Substitutions in a Nanobody Against a DUF1844 Protein: Worked Problems

The target surface covered by the binder is made of two helical stretches and two loops. Along the helices lie greasy side chains (Phe30, Leu32, Leu34, Tyr35, Leu39, Val40, Leu85, Leu89) with the acids Asp81 and Glu92 among them. One loop, residues 20 to 24, carries Lys20, Lys21 and Pro23; the other, residues 44 to 53, carries Met45, Pro48 and the acids Glu44, Glu46 and Asp47. The target is a DUF1844 domain-containing protein from Desulfobacteraceae.

The binder is a nanobody, a single antibody domain that reaches its target mainly through three variable loops, CDR1, CDR2 and CDR3. In the starting model, CDR3 lies over the first helical stretch and Pro48, CDR2 faces Tyr35, Leu85 and Glu92, CDR1 meets Glu46, and the framework grips the lysine loop. Residues are numbered sequentially along each chain shown, not by an antibody scheme.

All of this is computed, not measured: the structures are models, and each change in binding reflects how a structure prediction model rates that variant's interface. Each mutant is compared with the incumbent, the best design so far, and replaces it only if predicted to bind better.

Target sequence: MSEGKGFTMKNGQGPSGKGKKMPTVDFSTFILSLYSSALVQLGEMEDPTTGQKGKNLDLGRQTIDMIVMLEEKTRGNLDNDEANLIKSLVHEVRLAFVRAKG

Starting binder, the first incumbent: EVQLQASGGGLVQAGGSLRLSCAASRSNVGNYVIGWYRQAPGKQRELVASITTVDLTIYPDSVKGRFAISRDNAENTVYLQMNSLKPEDTAVYYCNTIYFFPNDFWGQGTQVTVSS

Backbone model:
């Protein structure tokens, strides 16, 4: 992209247009983002911001608990694709936790 | 930050097909949950396909059955196969990681234009 006629960066960004670069959010994208965070925290996935792996089992466990809580709280209120997704992600993240514990 | 670059866009007639490629510069695509997004003029960027590290794939209803995401670890590339294209699919397409803290690098994207 050519010359940015950029706004001065202060508190409160400039007008519309910047908000449109942020993706829309729905249940599936949110739960995928939590799943990715858990994998990073468990050392199963590289951190996209650093490109490196670390491990924090306590934080990983807390993120798993968030995903499990969301599955429970949304039961009966998801379409089939959403329900299958979170069920699969809970299964996969629990396996990842067992691997991370050694 | 992981930097992903989309390519392979072009002009295609309605009903046609196109395959987009998402390449990483210094990372393995298999290490991330990756999504394809699109943005039409004046619209917010929206997810149209995603693939997890264990190849679970997710699509919104607007493209289900027409788009297919896949990953080829040997080529270090994630693909978006788009079939039965409609004028409504006209947009700039991007790929990026899916993570709780958004990766602000999006690249330039690749334009897909579907003529009626």
């Amino acid at each position: 992209m050519s010359e940015g006629k950029g706004f001065t960066m202060k508190n409160g960004q400039g007008p519309s247009g910047k908000g449109k670069k942020m993706p829309t959010v729905d249940f599936s994208t949110f739960i995928l983002s939590l799943y990715s965070s858990a994998l990073v925290q468990l050392g199963e996935m590289e951190d996209p911001t650093t490109g490196q792996k670390g491990k924090n089992l306590d934080l990983g466990r807390q993120t798993i608990d968030m995903i499990v809580m969301l599955e429970e709280k949304t039961r009966g209120n998801l379409d089939n694709d959403e329900a299958n997704l979170i069920k699969s992600l809970v299964h996969e993240v629990r396996l990842a936790f067992v691997r991370a514990k050694g | 930050e992981v930097q992903l670059q989309a390519s392979g866009g072009g002009l295609v007639q309605a009903g046609g097909s196109l395959r987009l490629s998402c390449a990483a510069s210094r990372s393995n695509v298999g290490n991330y949950v990756i999504g394809w997004y699109r943005q039409a003029p004046g619209k917010q960027r929206e997810l149209v396909a995603s693939i997890t590290t264990v190849d679970l794939t997710i699509y919104p209803d607007s493209v289900k059955g027409r788009f297919a995401i896949s990953r080829d670890n040997a080529e270090n590339t994630v693909y978006l196969q788009m079939n039965s294209l409609k004028p409504e699919d006209t947009a700039v397409y991007y790929c990026n990681t899916i993570y709780f803290f958004p990766n602000d690098f999006w690249g330039q994207g690749t334009q897909v234009t579907v003529s009626s």

1. Problem: Tyr99, in CDR3, packs against the target's Ser36, Ser37, Val40, Asp47, Pro48 and Thr49. Characterise the predicted binding outcome of Y99N.
Solution: Impaired binding, by the model's estimate; the incumbent stays. Asn99 hydrogen-bonds to Ser37 but packs only on Pro48, and the binder's Asn31 loses its contact with Glu46. The likely reason is size: a small polar side chain cannot replace the broad contact of an aromatic ring.

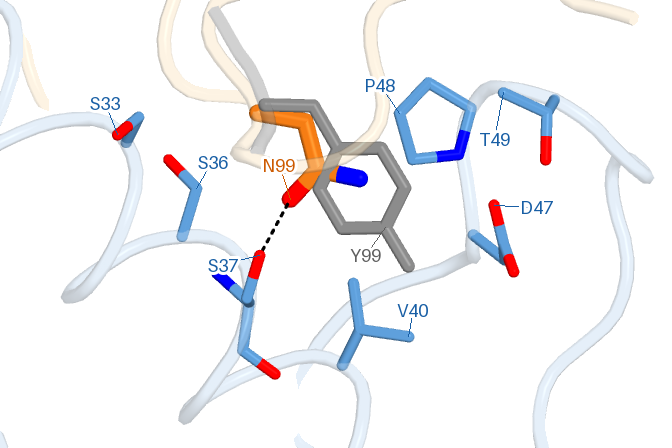
Y99N, with the old side chain in gray, the new one in orange and target residues, including Ser37, Val40 and Pro48, in blue. These views use one predicted model apiece and draw its polar contacts as dashes; the description keeps to bonds found in a majority of the models.

2. Problem: Asp55, in CDR2, has no steady contact with the target. Could you possibly give me your verdict on D55G: a predicted help, a hindrance, or neither for binding the target?
Solution: Neither, really; predicted binding is about the same, and the incumbent stays. Gly55 makes no steady contact either. With nothing at the interface to lose, a neutral result is unsurprising.

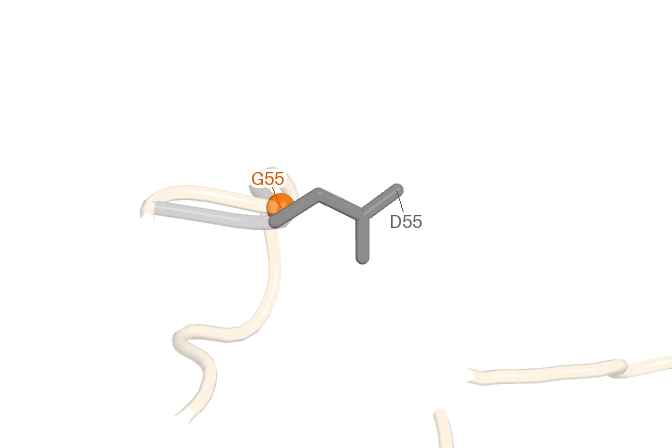
D55G, where no target residue is close enough to be drawn.

3. Problem: Thr53, in CDR2, only grazes the target's Tyr35, Leu39 and Met45. Is predicted binding better after T53A, or not?
Solution: Not better; the prediction is about the same, and Thr53 remains in the incumbent. Ala53 grazes the same three residues, while the binder's Val33 picks up packing on Ser36 and Met45. The old side chain contributed little contact, so trimming it probably costs little.

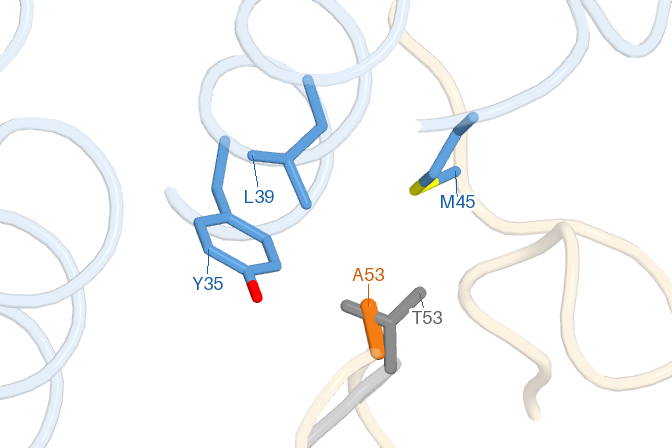
T53A, with the target's Tyr35, Leu39 and Met45.

4. Problem: Two CDR2 residues change together. Val54 packs on the target's Glu92, and Ile58 packs on Leu32 and Leu85. Does V54T/I58V leave the predicted binding affinity of the binder intact?
Solution: No, predicted affinity actually increases, and both substitutions are carried forward in a new incumbent. Thr54 still packs on Glu92 and now hydrogen-bonds to it; Val58 keeps both leucine contacts. A polar group facing an acid is a plausible source of the gain, but the pair was tried only together, so the credit cannot be divided.

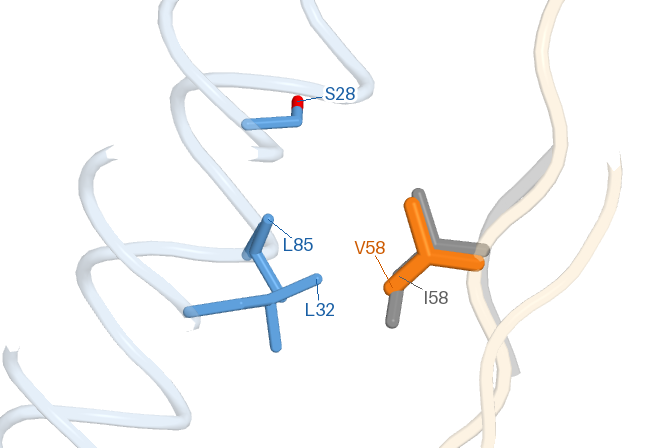
I58V, with the target's Ser28, Leu32 and Leu85.

5. Problem: Val58 packs on the target's Leu32 and Leu85. Ile98, in CDR3, packs on Leu32 and Ser33, and its backbone hydrogen-bonds to Ser36. Could I trouble you to assess whether V58P/I98L turns this into a better or a worse binder, as predicted?
Solution: A worse binder, by prediction; neither substitution is kept. Leu98 retains every listed contact of Ile98, whereas Pro58 loses Leu32. That lost greasy contact may explain the drop, though the change at 98 cannot be cleared.

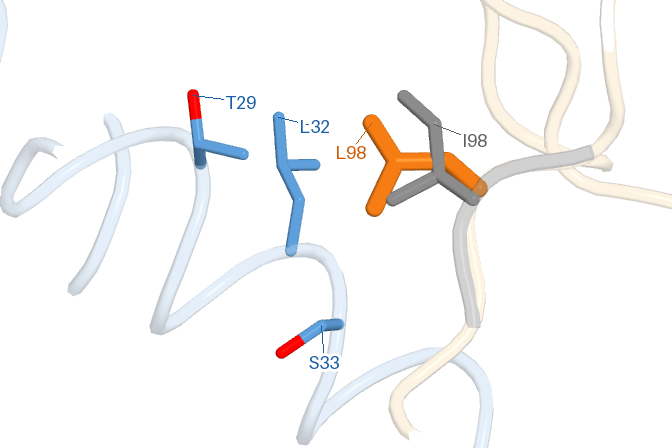
I98L, with the target's Thr29, Leu32 and Ser33.

6. Problem: Ile98 is now changed alone, from the same contacts with the target's Leu32, Ser33 and Ser36. True or false: I98T would cost the binder some of its predicted binding to the target.
Solution: True, and the predicted loss is large; Ile98 stays. Thr98 holds on to Leu32 and the backbone hydrogen bond to Ser36 but no longer packs on Ser33, and the binder's Tyr99 loses its contact with Asp47. Threonine is smaller and more polar than isoleucine, which probably suits this greasy spot poorly.

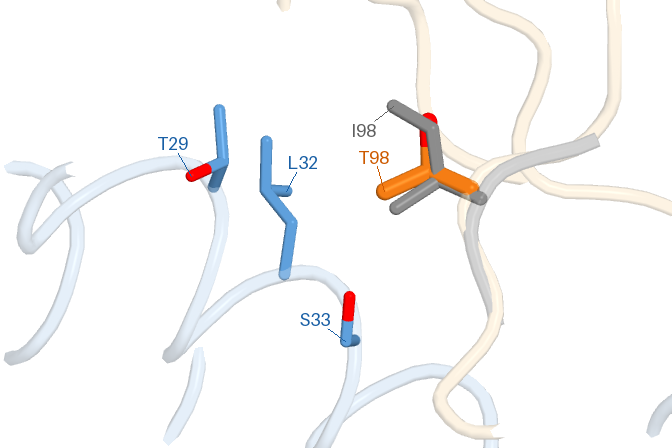
I98T, with the target's Thr29, Leu32 and Ser33.

7. Problem: Ile98 sits on the target's Leu32 and Ser33, with its backbone bonded to Ser36. Its neighbour Tyr99 packs on Ser36, Ser37, Val40, Asp47, Pro48 and Thr49, and hydrogen-bonds to Asp47. Characterise the predicted binding outcome of I98F/Y99H.
Solution: Severely impaired binding, according to the model; the incumbent stands. The modelled binding pose shifts. Phe98 packs on Thr29 and Leu32 without the bond to Ser36, and His99 reaches only Pro48. Much of the contact made by this pair is gone, but the two substitutions cannot be told apart.

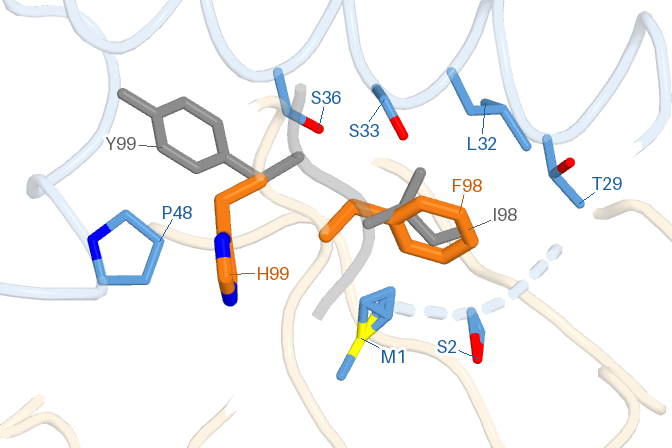
I98F/Y99H, with target residues including Thr29, Leu32, Ser36 and Pro48.

8. Problem: Tyr99 still makes its wide contact, from the target's Ser36 to Thr49, with a hydrogen bond to Asp47. Could you possibly give me your verdict on Y99S: a predicted help, a hindrance, or neither for binding the target?
Solution: A hindrance, on the model's reading; Tyr99 is retained. Ser99 does no more than graze Ser33, Ser36 and Pro48. As with asparagine, the side chain is probably too small to cover this patch.

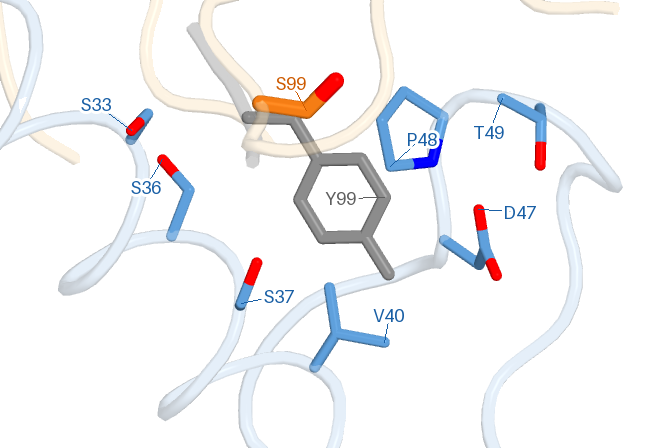
Y99S, with target residues including Ser36, Val40, Asp47 and Pro48.

9. Problem: Thr53 packs on the target's Met45 in the current incumbent. Is predicted binding better after T53R, or not?
Solution: Not better; it is predicted to be about unchanged, and Thr53 stays. Arg53 forms a salt bridge with Glu44, hydrogen-bonds to that residue's backbone and packs on Glu44 and Met45. Meanwhile the binder's Asn31 loses its hydrogen bond to Glu46. The gain and the loss may roughly cancel.

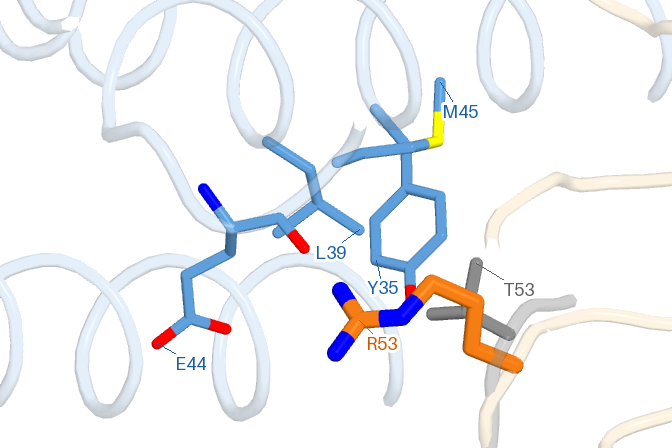
T53R, with the target's Tyr35, Leu39, Glu44 and Met45.

10. Problem: Thr52, in CDR2, packs on the target's Tyr35, and Thr97, in CDR3, packs on Pro48. Does T52I/T97S leave the predicted binding affinity of the binder intact?
Solution: Yes, predicted affinity is about intact, and neither substitution is adopted. Ile52 adds Leu89 to its contact with Tyr35, Ser97 still packs on Pro48, and the binder's Thr53 now touches Leu39. The contacts do not explain why this extra greasy packing brings no predicted gain.

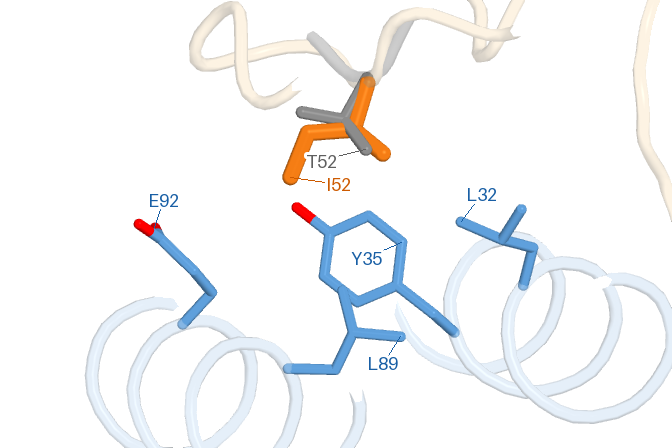
T52I, with the target's Leu32, Tyr35, Leu89 and Glu92.

11. Problem: Asn31, in CDR1, packs on and hydrogen-bonds to the target's Glu46. Tyr99 has its wide packing and its hydrogen bond to Asp47. Could I trouble you to assess whether N31G/Y99F turns this into a better or a worse binder, as predicted?
Solution: Neither; it stays comparable in the prediction, and the incumbent is unchanged. Gly31 only grazes Met45. Phe99 keeps all of tyrosine's packing but not the hydrogen bond. The aromatic ring, rather than its hydroxyl, probably does most of the work at 99.

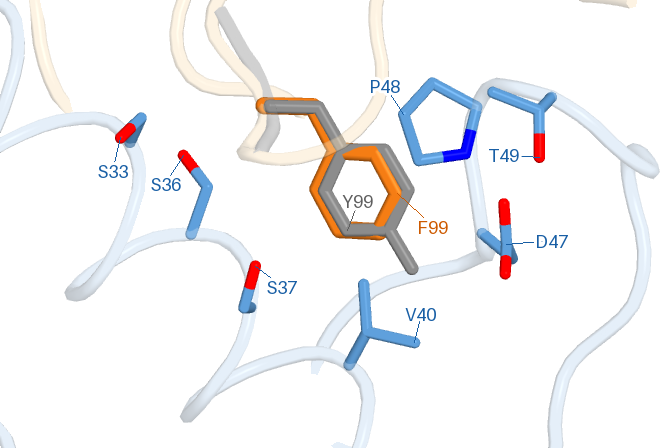
Y99F, with target residues including Ser36, Ser37, Val40, Asp47 and Pro48.

12. Problem: Val58 packs on the target's Leu32 and Leu85; Ile98 packs on Leu32 and Ser33, with its backbone bonded to Ser36. True or false: V58D/I98L would cost the binder some of its predicted binding to the target.
Solution: True, binding is predicted to be lost; Val58 and Ile98 remain. Asp58 keeps Leu85 but not Leu32, while Leu98 preserves the contacts of Ile98. A charged side chain is a poor match for two leucines, a likely cause, although the pair leaves the share of each open.

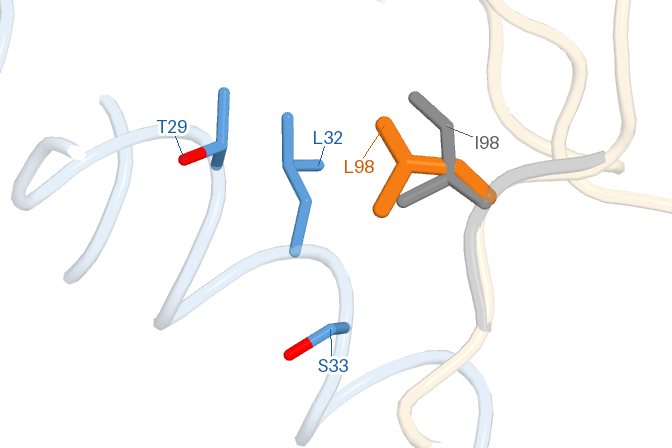
I98L, here made alongside V58D, with the target's Thr29, Leu32 and Ser33.

13. Problem: Phe100, in CDR3, packs on the target's Leu34. Characterise the predicted binding outcome of F100L.
Solution: Essentially unchanged binding, as modelled; Phe100 stays. Leu100 also packs on Leu34, though the backbone of the binder's Gly42 loses a hydrogen bond to Lys20. One greasy side chain probably serves about as well as another against this leucine.

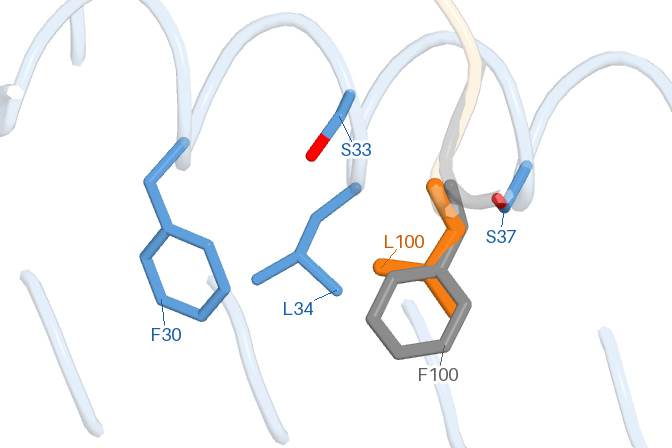
F100L, with the target's Phe30, Ser33, Leu34 and Ser37.

14. Problem: Asn31 packs on and hydrogen-bonds to the target's Glu46, and Thr54 does the same with Glu92. Could you possibly give me your verdict on N31D/T54V: a predicted help, a hindrance, or neither for binding the target?
Solution: A hindrance, the model predicts; both original residues stay. Asp31 places a negative charge close to that of Glu46, and Val54 still packs on Glu92 but cannot hydrogen-bond through its side chain. Either change, or both, could account for the loss.

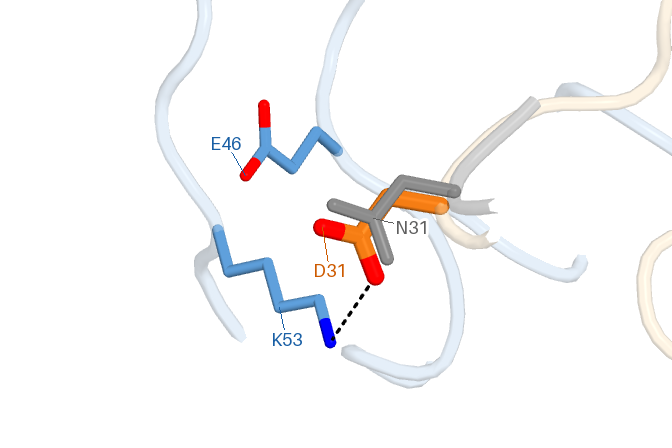
N31D, with the target's Glu46 and Lys53.

15. Problem: Phe101, in CDR3, barely meets the target's Thr49. Is predicted binding better after F101P, or not?
Solution: Better, yes, in the prediction; Pro101 joins the incumbent. Pro101 itself has no steady contact, but the neighbouring Phe100 now packs on Phe30 and Ser33 and gains a backbone hydrogen bond to Ser37. Tyr99 gives up its contacts with Asp47 and Thr49. Proline restricts the backbone, so the benefit may come from reshaping the loop.

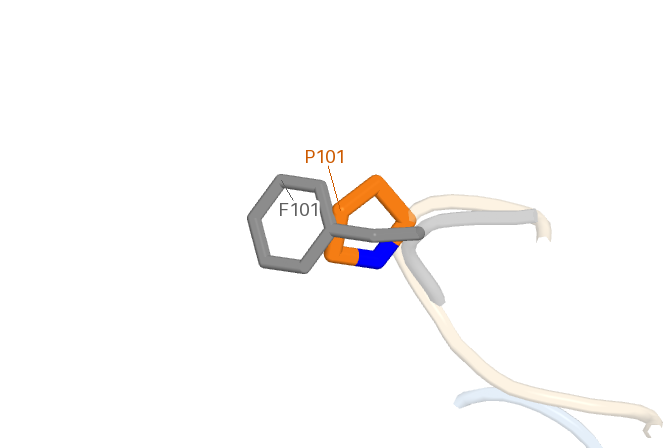
F101P, where no target residue is close enough to be drawn.

16. Problem: Leu56, in CDR2, packs on the target's Leu85, and Tyr99 now packs on Ser36, Ser37, Val40 and Pro48. Does L56S/Y99W leave the predicted binding affinity of the binder intact?
Solution: No, predicted affinity drops sharply; the incumbent stays. Trp99 keeps the packing of Tyr99. Ser56 trades Leu85 for a hydrogen bond to Glu92, and nearby contacts weaken: Thr54 no longer packs on Glu92, Val58 on Leu32, or Phe100 on Phe30. Losing a greasy side chain at 56 may contribute, but tryptophan's part is not isolated.

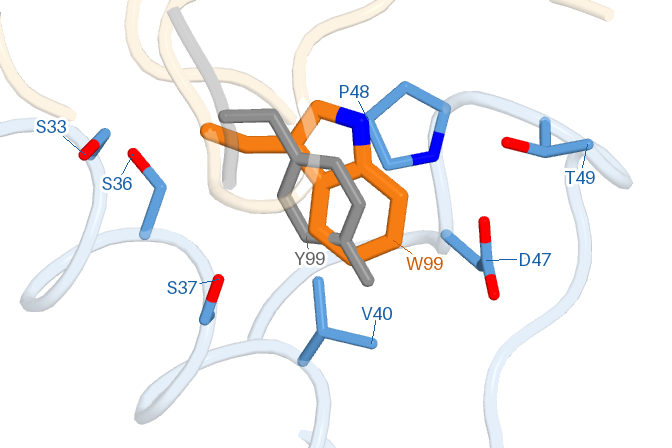
Y99W, with target residues including Ser36, Ser37, Val40 and Pro48.

17. Problem: Val33, in CDR1, packs on the target's Tyr35 and Ser36. Could I trouble you to assess whether V33T turns this into a better or a worse binder, as predicted?
Solution: A worse binder, in the model's estimate; Val33 stays. Thr33 hydrogen-bonds to Ser36 but loses the packing on Tyr35. One polar contact apparently does not repay the greasy one.

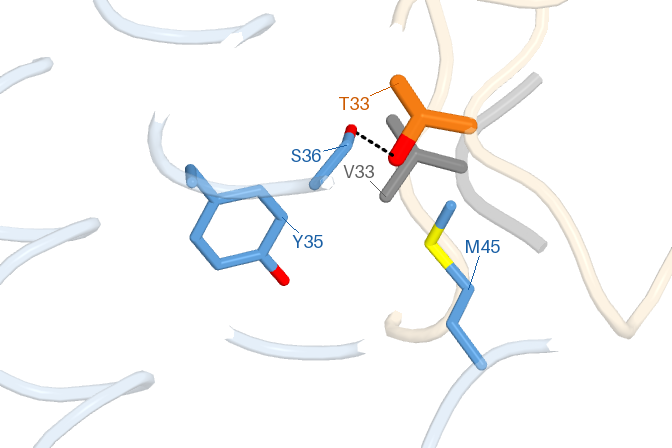
V33T, with the target's Tyr35, Ser36 and Met45.

18. Problem: Thr53 packs on the target's Met45, and Asn103, in CDR3, has no steady contact. True or false: T53I/N103L would cost the binder some of its predicted binding to the target.
Solution: False; it is predicted to gain binding, and both substitutions enter the incumbent. Ile53 packs on Leu39 as well as Met45, Leu103 packs on Pro48, and the binder's Val33 adds Met45. More greasy contact at both places is the likely reason, with the shares unresolved.

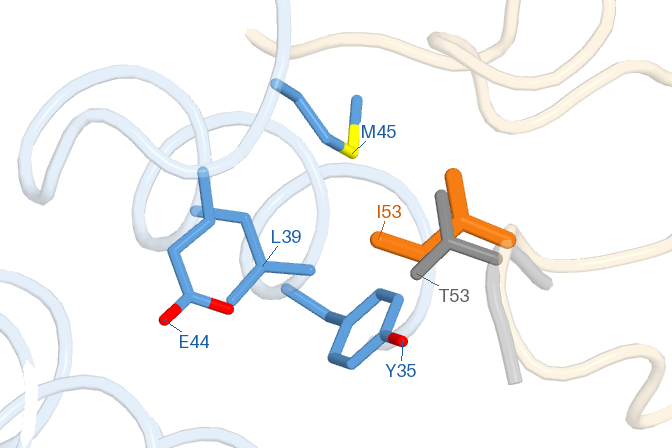
T53I, with the target's Tyr35, Leu39, Glu44 and Met45.

19. Problem: Ser27, in CDR1, barely meets the target's Glu46, and Leu56 packs on Leu85. Characterise the predicted binding outcome of S27L/L56F.
Solution: Impaired binding, by prediction; neither substitution is kept. Leu27 still only grazes Glu46. Phe56 packs on Leu85 and Ser88, yet the modelled pose shifts. The added contact does not explain the loss; the bulkier ring may fit less well, but the pair does not settle it.

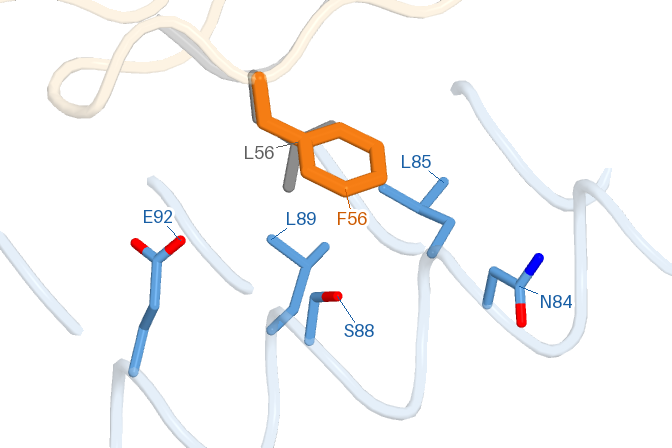
L56F, with target residues including Leu85, Ser88, Leu89 and Glu92.

The overall best is therefore the mutant of Problem 18, which carries V54T, I58V, F101P, T53I and N103L together. It is predicted to bind far better than the starting design, with a confidently modelled interface. Whether it binds in reality is unknown.

Final binder: EVQLQASGGGLVQAGGSLRLSCAASRSNVGNYVIGWYRQAPGKQRELVASITITDLTVYPDSVKGRFAISRDNAENTVYLQMNSLKPEDTAVYYCNTIYFPPLDFWGQGTQVTVSS

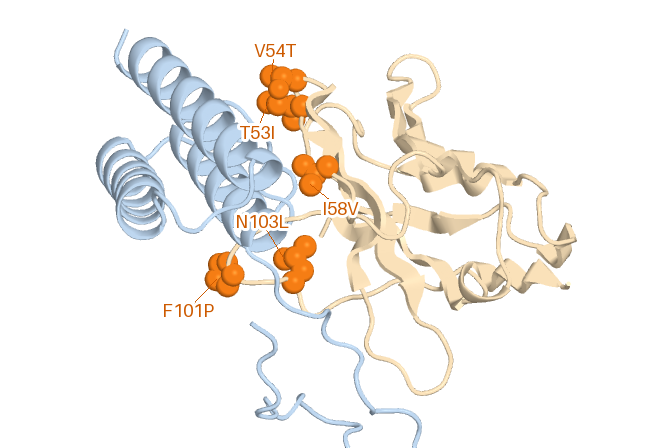
The whole final complex, with the target in pale blue, the binder in pale orange and the side chains that differ from the start as orange spheres.

What this target wants from a binder

The predictions favor a greasy core with polar contacts at its acidic edge. In CDR3, position 99 needs a broad aromatic: asparagine and serine lose predicted binding, while phenylalanine is tolerated alongside N31G. Histidine and tryptophan fare badly, but only in company. Position 98 favors isoleucine over the target's Leu32 and Ser33; threonine alone is costly, and leucine and phenylalanine appear only in losing pairs. Position 100 accepts phenylalanine or leucine, and proline at 101 helps although it touches nothing.

In CDR1 and CDR2, valine at 33 suits Tyr35 better than threonine does. Position 58 seems to want a compact greasy residue against Leu32 and Leu85, not proline or aspartate, though both were tested beside I98L. Leucine at 56 is the safest choice seen. Position 53 tolerates alanine or arginine, and isoleucine looks favorable together with Leu103. Threonine at 54 appears to suit Glu92, though it was never tested alone.

Avoid small or polar replacements where the binder covers greasy target residues, and be wary of negative charge near Glu46. The framework contacts, including the salt bridge from the binder's Lys64 to Asp81, persist in the final model but were never varied, so their importance remains untested.